The target is a lipoyl-binding domain-containing protein from the Terrabacteria group.

Target sequence: MNRERILKLNEMLKASCAGELEVREGDTRIRIRRMPPAPSEPPCSVGSAGDGAGPPAEVDPLVDATIVTAHIVGLFHRGTAPGGAPLVEPGDVVSEGQCLGTIEALRNFTEVSCPVDGTVVGVLVEDGAPVQFGDPLLAVRPK

Starting minibinder: SNPPYSRYLEFDVELKDGKIYYVRAEAFQRKDGSLLIAVQFKLINGKEDEEFKNIAIVKRDGEFEVHNAETDDEELIEKIIERLDDELQ

Predicted complex (target, then binder):
Amino acid sequence: MNRERILKLNEMLKASCAGELEVREGDTRIRIRRMPPAPSEPPCSVGSAGDGAGPPAEVDPLVDATIVTAHIVGLFHRGTAPGGAPLVEPGDVVSEGQCLGTIEALRNFTEVSCPVDGTVVGVLVEDGAPVQFGDPLLAVRPK
Amino acid sequence: SNPPYSRYLEFDVELKDGKIYYVRAEAFQRKDGSLLIAVQFKLINGKEDEEFKNIAIVKRDGEFEVHNAETDDEELIEKIIERLDDELQ
Repeated sequence: MNRERILKLNEMLKASCAGELEVREGDTRIRIRRMPPAPSEPPCSVGSAGDGAGPPAEVDPLVDATIVTAHIVGLFHRGTAPGGAPLVEPGDVVSEGQCLGTIEALRNFTEVSCPVDGTVVGVLVEDGAPVQFGDPLLAVRPK
Repeated sequence: SNPPYSRYLEFDVELKDGKIYYVRAEAFQRKDGSLLIAVQFKLINGKEDEEFKNIAIVKRDGEFEVHNAETDDEELIEKIIERLDDELQ
């Protein structure tokens, strides 16, 4: 599974409002799933304390997320340098073009830029882990 | 931290038409034993200052897979892989 297929599937998910998307790449499986808020509460979007959309913590934001993928091979860092403080955390509001992390390779650090305005919903790769071209790095919900 | 295997390589590749490319590559080992190889190259005996272009390579089970090569020159790719195979024994 290459980067183009992952990006295409993510766009299909956003257009279809599907509840779950699973992507396979060889022996690797990536699951993007939207979970309903408190499903044991039938009127949750209507009867809940006045916010029918619910807090972000009650919704699985990965279902509607744009997946940010690696453009180069290298070591993914959540900060600007190895062991540095993460630039973003799940729940952070981010802007198009904002640096979300870095990939270290060939004595260079290349910024991973956010492709849309939105909210970080997940970090999909461990800090310091090697990443291949097209590997998913972060999930960002557009807004 | 210093845990991931990493090997950095630099070399030149000469093609049959006389073009010479400077190549730099760095290999990173995954937990499954595969090597992820970042490759950059540029023509060095041309008339203009050229930018580095990228090739993403995976070595798995003794075989090389090429991903997103920013060239369609098969001779260049093959010579790069041949050199990587020799160096990354």

Every structure and outcome here comes from a computer prediction, and none has been measured in an experiment.

We begin with L36R. The binder's L36, on its third strand, rests against the target's P130, V131 and Q132. This variant ranks worse and is set aside. The binder shifts, and the arginine keeps only Q132, which suggests that a long, charged side chain suits this largely nonpolar spot poorly.

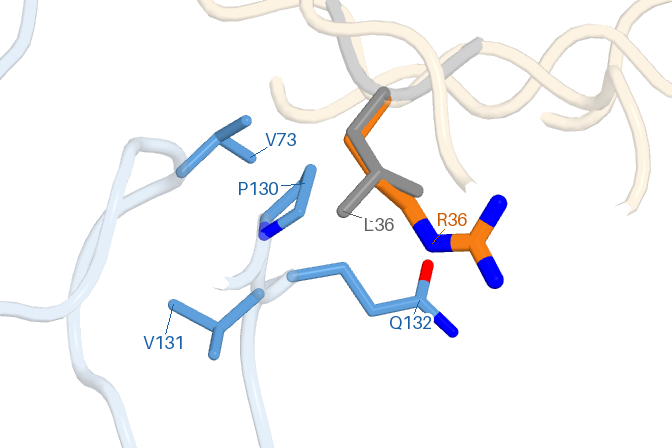
L36R beside target V73, P130, V131 and Q132, with the old side chain in gray, the new one in orange and the target's residues in blue. Only one of the repeated predictions is pictured each time, with dashes for its possible hydrogen bonds; the text counts only contacts that most of the models share.

Next come R24K and H67Q together. R24, on the binder's second strand, lies against target L106, while H67, on the fifth, grazes target Q132. The ranking hardly moves, so we keep the starting design. Both new side chains only brush the target, and position 24 keeps its positive charge.

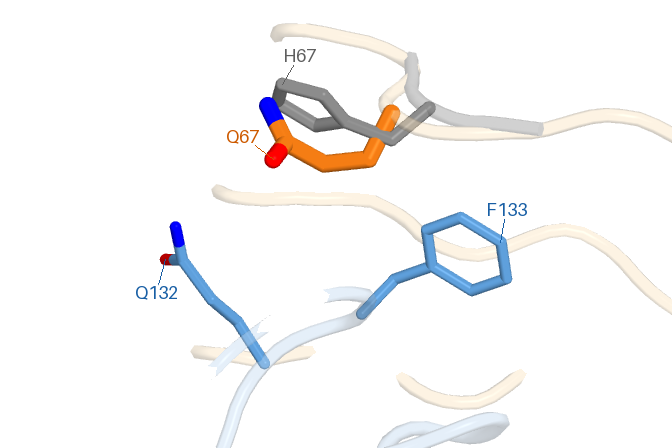
H67Q near target Q132 and F133.

With L36P we return to the leucine that covers target P130, V131 and Q132. The variant ranks better and becomes the best design so far. In a shifted pose, the proline touches target V73 and Q132, while the binder's F28 reaches target P130 and its H67 meets target F133. The compact ring probably lets the sheet settle more snugly.

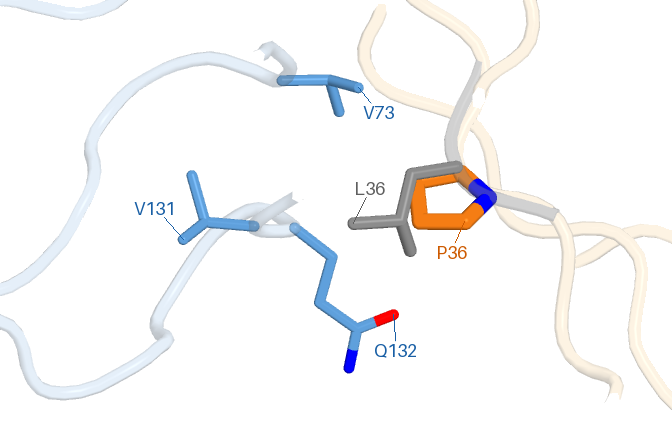
L36P with target V73, V131 and Q132.

Now consider E26S with N68L. The binder's E26, on the second strand, lies against target L106 and hydrogen bonds to its backbone, and N68, on the fifth, touches target F133. The pair ranks far worse. Both positions keep their packing, but serine makes no bond to L106. That loss is a plausible cause, although the leucine may share the blame.

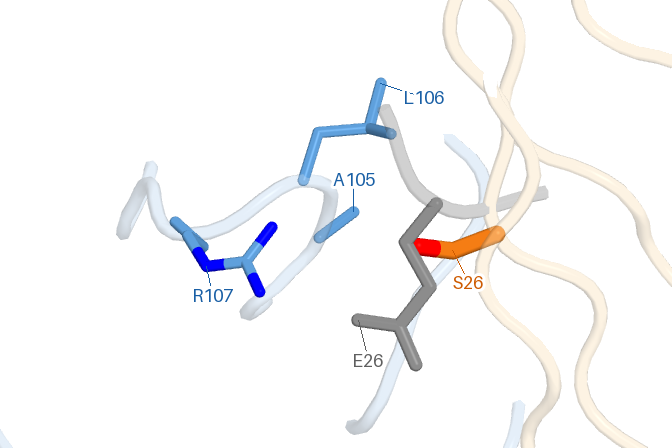
E26S beside target A105, L106 and R107.

A25L and F28Y both alter the second strand. A25 just brushes target L106, whereas F28 sits among target V73, G74, L75, A105 and P130. There is no real change in rank, and neither is kept. Tyrosine preserves most of that packing, trading A105 for M35, and the binder's S6 and Y8 gain backbone hydrogen bonds to target R33 and R31. The contacts don't explain why these gains bring no benefit.

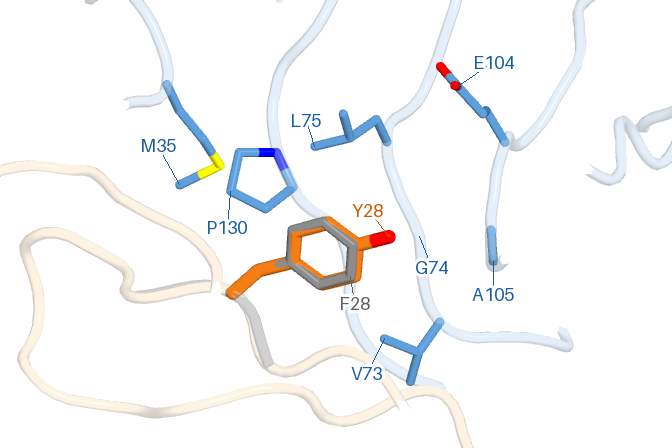
F28Y among target M35, V73, G74, L75, A105 and P130.

The next variant combines Q40K and D61K. Q40, on the binder's third strand, leans on target L106, and the loop residue D61 grazes target R29. It ranks about level and is not adopted. K40 still leans on L106, presumably through its hydrocarbon stem, and K61 has no lasting contact.

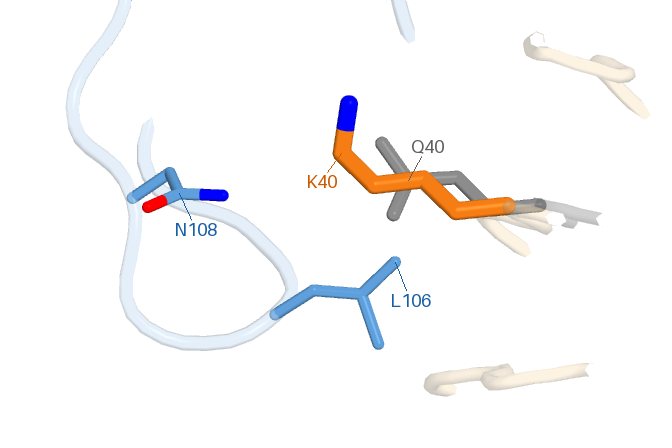
Q40K near target L106 and N108.

P36W replaces the proline that touches target V73 and Q132. It ranks worse, so proline stays. Tryptophan covers target P130, V131 and Q132 but leaves V73. As the binder moves, its F28 loses target A105 and P130, and its R30 loses a salt bridge to target D135. The bulky ring seems to push its neighbors out of place.

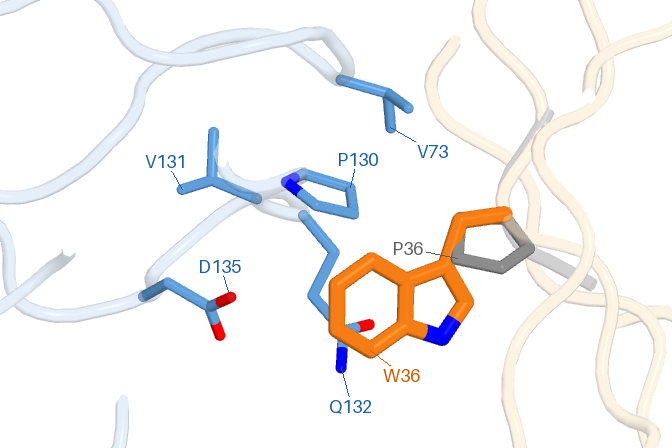
P36W with target V73, P130, V131, Q132 and D135.

Then we have D32Y and A38H. D32 is in a binder loop with no stable target contact, and A38, on the third strand, sits against target V73 and L106. Together they rank far worse. The tyrosine finds no partner. The histidine adds target I72 and A105 and a hydrogen bond to the V73 backbone, but the pose changes and the binder's F28 leaves target P130. A rigid, polar ring may fit this greasy site badly, though D32Y could also contribute.

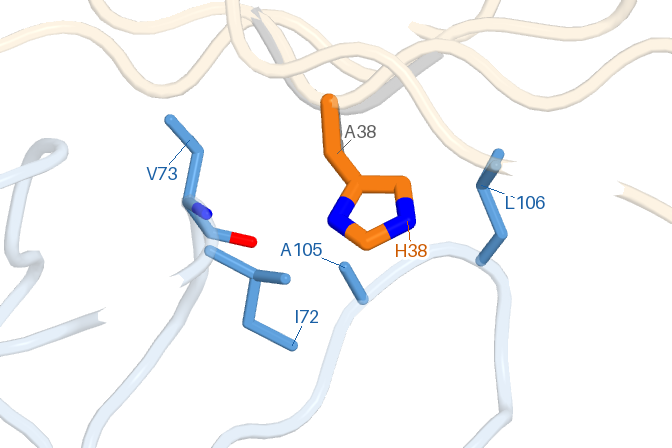
A38H among target I72, V73, A105 and L106.

Q40E puts a negative charge on the position that leans on target L106. The rank is essentially unchanged, and we keep glutamine. Glutamate holds L106 and adds a hydrogen bond to target N108, while the binder's R24 comes off L106. With neutral, positive and negative side chains all tolerated, charge appears to matter little at position 40.

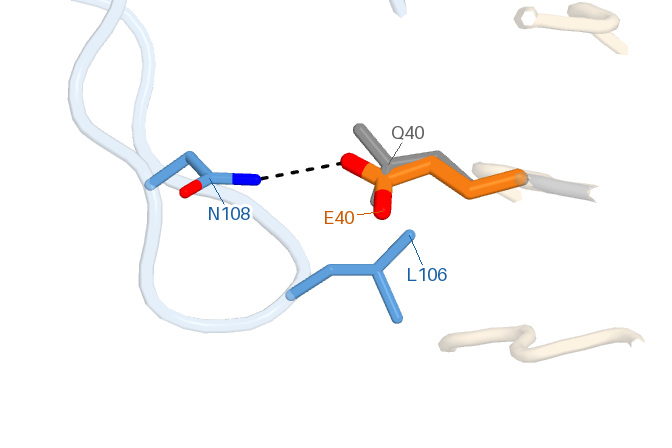
Q40E beside target L106 and N108.

P4Q changes a loop residue near the binder's N terminus that has no steady hold on the target. This ranks about the same, so proline remains. The pose shifts, but glutamine finds no lasting partner either.

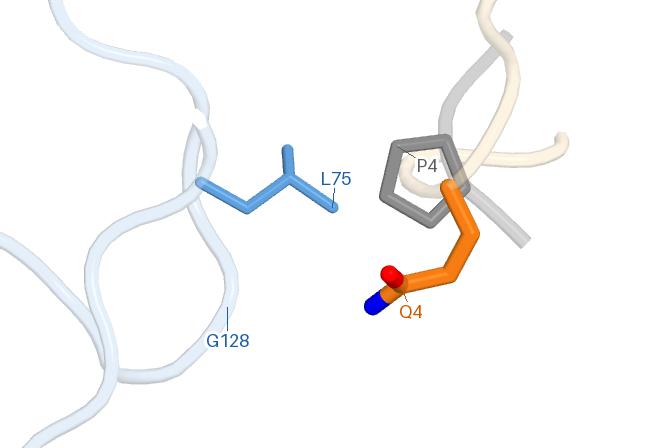
P4Q with target L75 and G128.

Next, H67Q is paired with E74P. H67 now rests on target F133, and E74, in the binder's helix, has no regular target contact. This combination ranks better, and both substitutions join the best design so far. Glutamine keeps F133, and the proline stays off the target. In the adjusted pose, the binder's R30 hydrogen bonds to target Q132 and its A56 meets target F133, while its V58 leaves Q132. The gain may come from this repositioning, but we cannot assign it to either substitution, since H67Q's earlier neutral result came with a different partner and background.

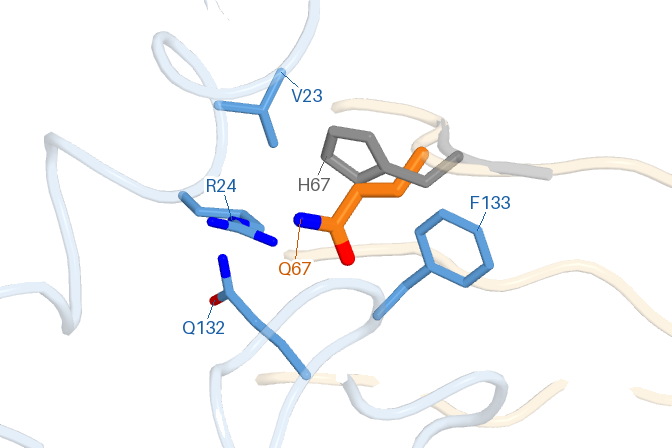
H67Q with target Q132 and F133.

D86E lengthens an acidic side chain in the binder's helix that makes no stable contact with the target. The ranking stays much as it was, and aspartate is retained. Although the pose moves, glutamate is just as unengaged.

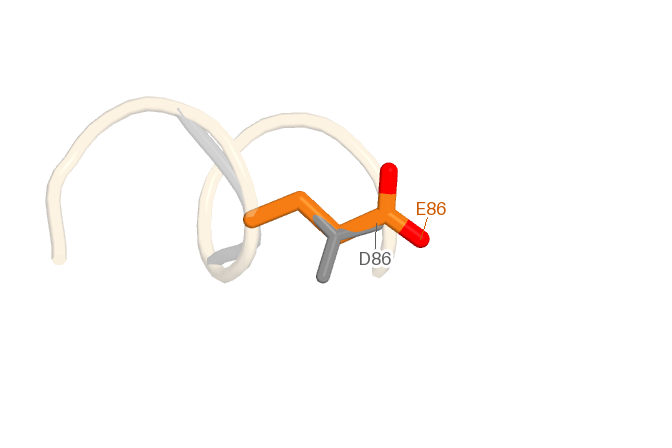
D86E, with no target residue close enough to be drawn.

R24E reverses the charge of the binder residue lying against target L106. It ranks better, and we carry it forward. The binder shifts and glutamate only skims L106, so the contacts offer no direct explanation. One possibility is electrostatic: the target presents several arginines, including R107 next to L106, and may prefer an acidic neighbor. That would fit the lack of change in the earlier lysine variant.

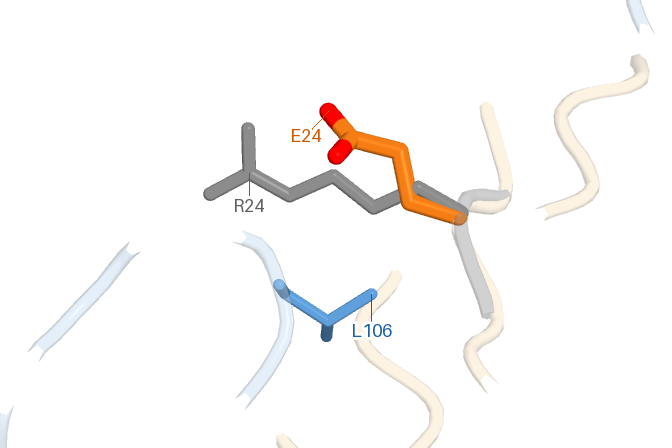
R24E beside target L106.

P36L restores the original leucine where proline now touches target V73, V131 and Q132. The result ranks far worse. Leucine swaps V73 for P130, the pose changes, the binder's F28 loses target P130, and its R60 loses a hydrogen bond to target Q132. Leucine, arginine and tryptophan all miss V73, which supports the idea that this position needs a compact residue.

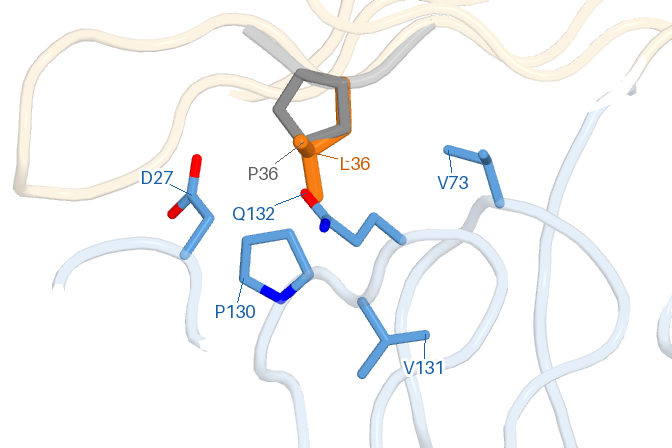
P36L with target V73, P130, V131 and Q132.

E87Q removes a charge from the binder's helix, where E87 hydrogen bonds to the backbone of target M1. The variant ranks about even and is not kept. Glutamine rests on target T28 instead, so the M1 bond looks dispensable.

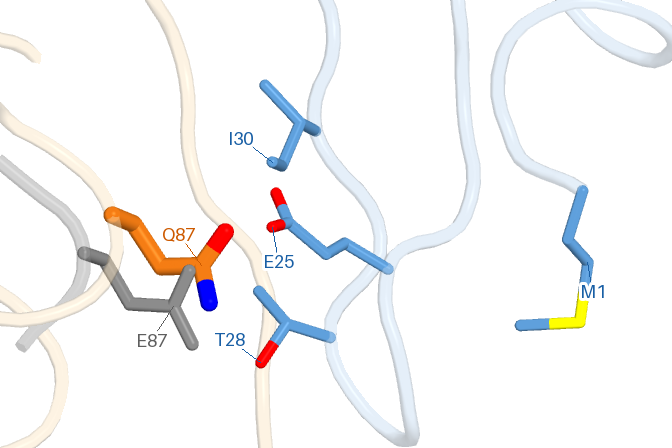
E87Q near target M1, E25, T28 and I30.

Now take N2W with A38M. The binder's N2, in a loop, grazes target K14, and A38 sits against target V73 and L106. We see no clear change in rank, and both are dropped. Tryptophan makes no steady contact, while methionine touches target I72, V73 and A105 and gives up L106. Position 38 can apparently hold something larger than alanine, so any trouble with histidine more likely reflects polarity or shape than size alone.

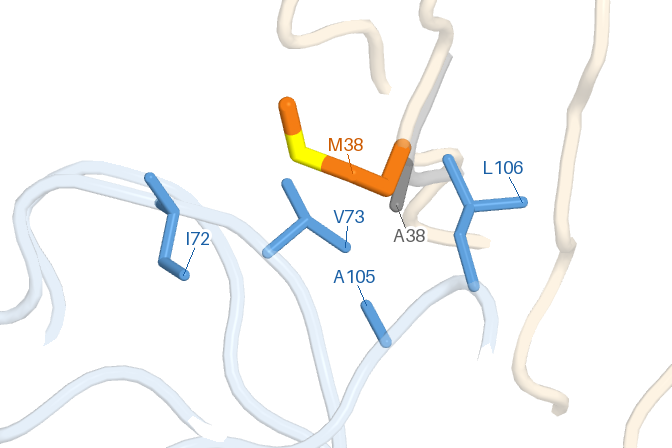
A38M among target I72, V73, A105 and L106.

E26V comes together with F28Y. At this stage the binder's E26 forms a salt bridge with target R33, besides touching L106 and bonding to its backbone, and F28 lies among target V73, G74, L75, A105 and P130. This variant ranks far worse. Valine still touches L106 but makes neither polar interaction. Tyrosine loses A105, and the binder's P36 and A38 slip off target V131 and L106, respectively. Because F28Y was tolerated in an earlier pair, suspicion falls on losing E26, though that substitution is not tested alone.

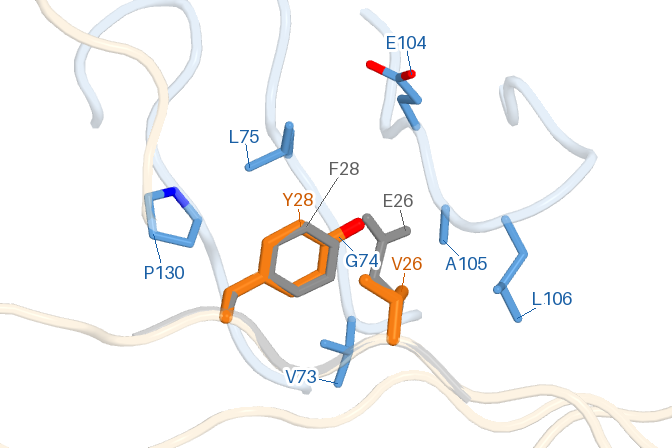
E26V and F28Y with target V73, G74, L75, A105, L106 and P130.

R30K changes a binder loop residue that rests on target P130, hydrogen bonds to Q132 and forms a salt bridge with D135. Its rank is about the same, and arginine stays. Lysine keeps P130 and the salt bridge but drops the Q132 bond, suggesting that charge and reach count for more than that bond.

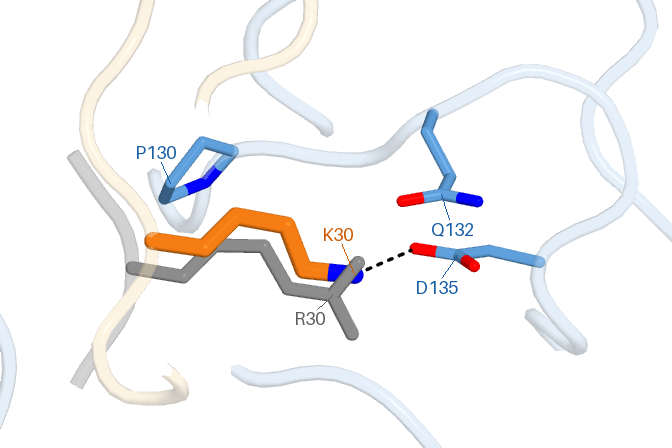
R30K with target P130, Q132 and D135.

A56D alters the binder's fourth strand, where A56 sits against target F133. It ranks far worse and is discarded. Aspartate keeps F133, adds target I72 and V73, and even hydrogen bonds to the V73 backbone. The likely cost is burying a charge among nonpolar side chains, which a hydrogen bond may not repay.

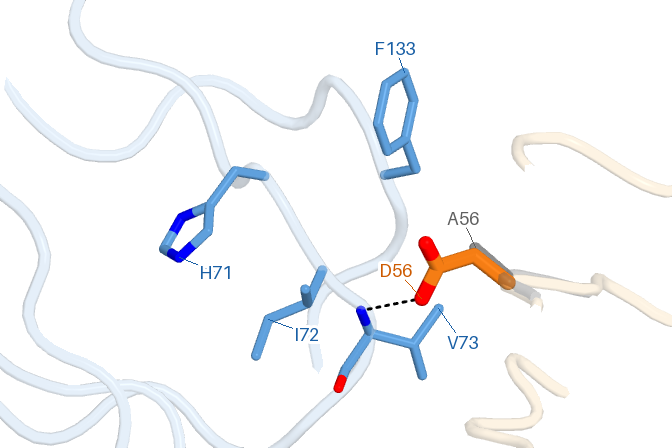
A56D among target H71, I72, V73 and F133.

The best design overall carries R24E, L36P, H67Q and E74P. It ranks far better than the start, and its interface is predicted with confidence.

Final sequence: SNPPYSRYLEFDVELKDGKIYYVEAEAFQRKDGSLPIAVQFKLINGKEDEEFKNIAIVKRDGEFEVQNAETDDPELIEKIIERLDDELQ

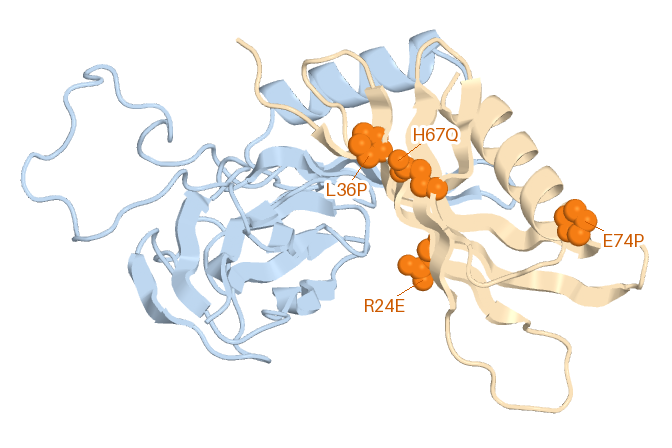
The final complex, with the target in pale blue, the binder in pale orange and the side chains that differ from the start as orange spheres.

So what does this target want? The predictions favor a binder sheet laid closely over the largely nonpolar surface around target V73, L106, P130 and F133. On the binder, that means an aromatic ring at 28, a compact proline at 36, and nonpolar residues at 38 and 56, where alanine serves well. Glutamine at 67 and asparagine at 68 help cover target F133, and position 40 meets target L106 with little regard to charge.

Around that patch, the predictions favor glutamate at binder position 26, to reach target R33 and the L106 backbone, and a positive side chain at 30, to pair with target D135. At 24 they prefer glutamate to arginine. In the final model, the binder's P4, S6 and Y8 also pair backbone to backbone with target M35, R33 and R31, and its E10 forms a salt bridge with target R29, although no variant isolates the value of these contacts.

The predictions argue against larger side chains at 36 and a buried charge at 56. With less certainty, because those substitutions come in pairs, they also argue against histidine at 38 and against giving up the glutamate at 26. Extra contacts are not enough here when the side chain that makes them is a poor match for its surroundings.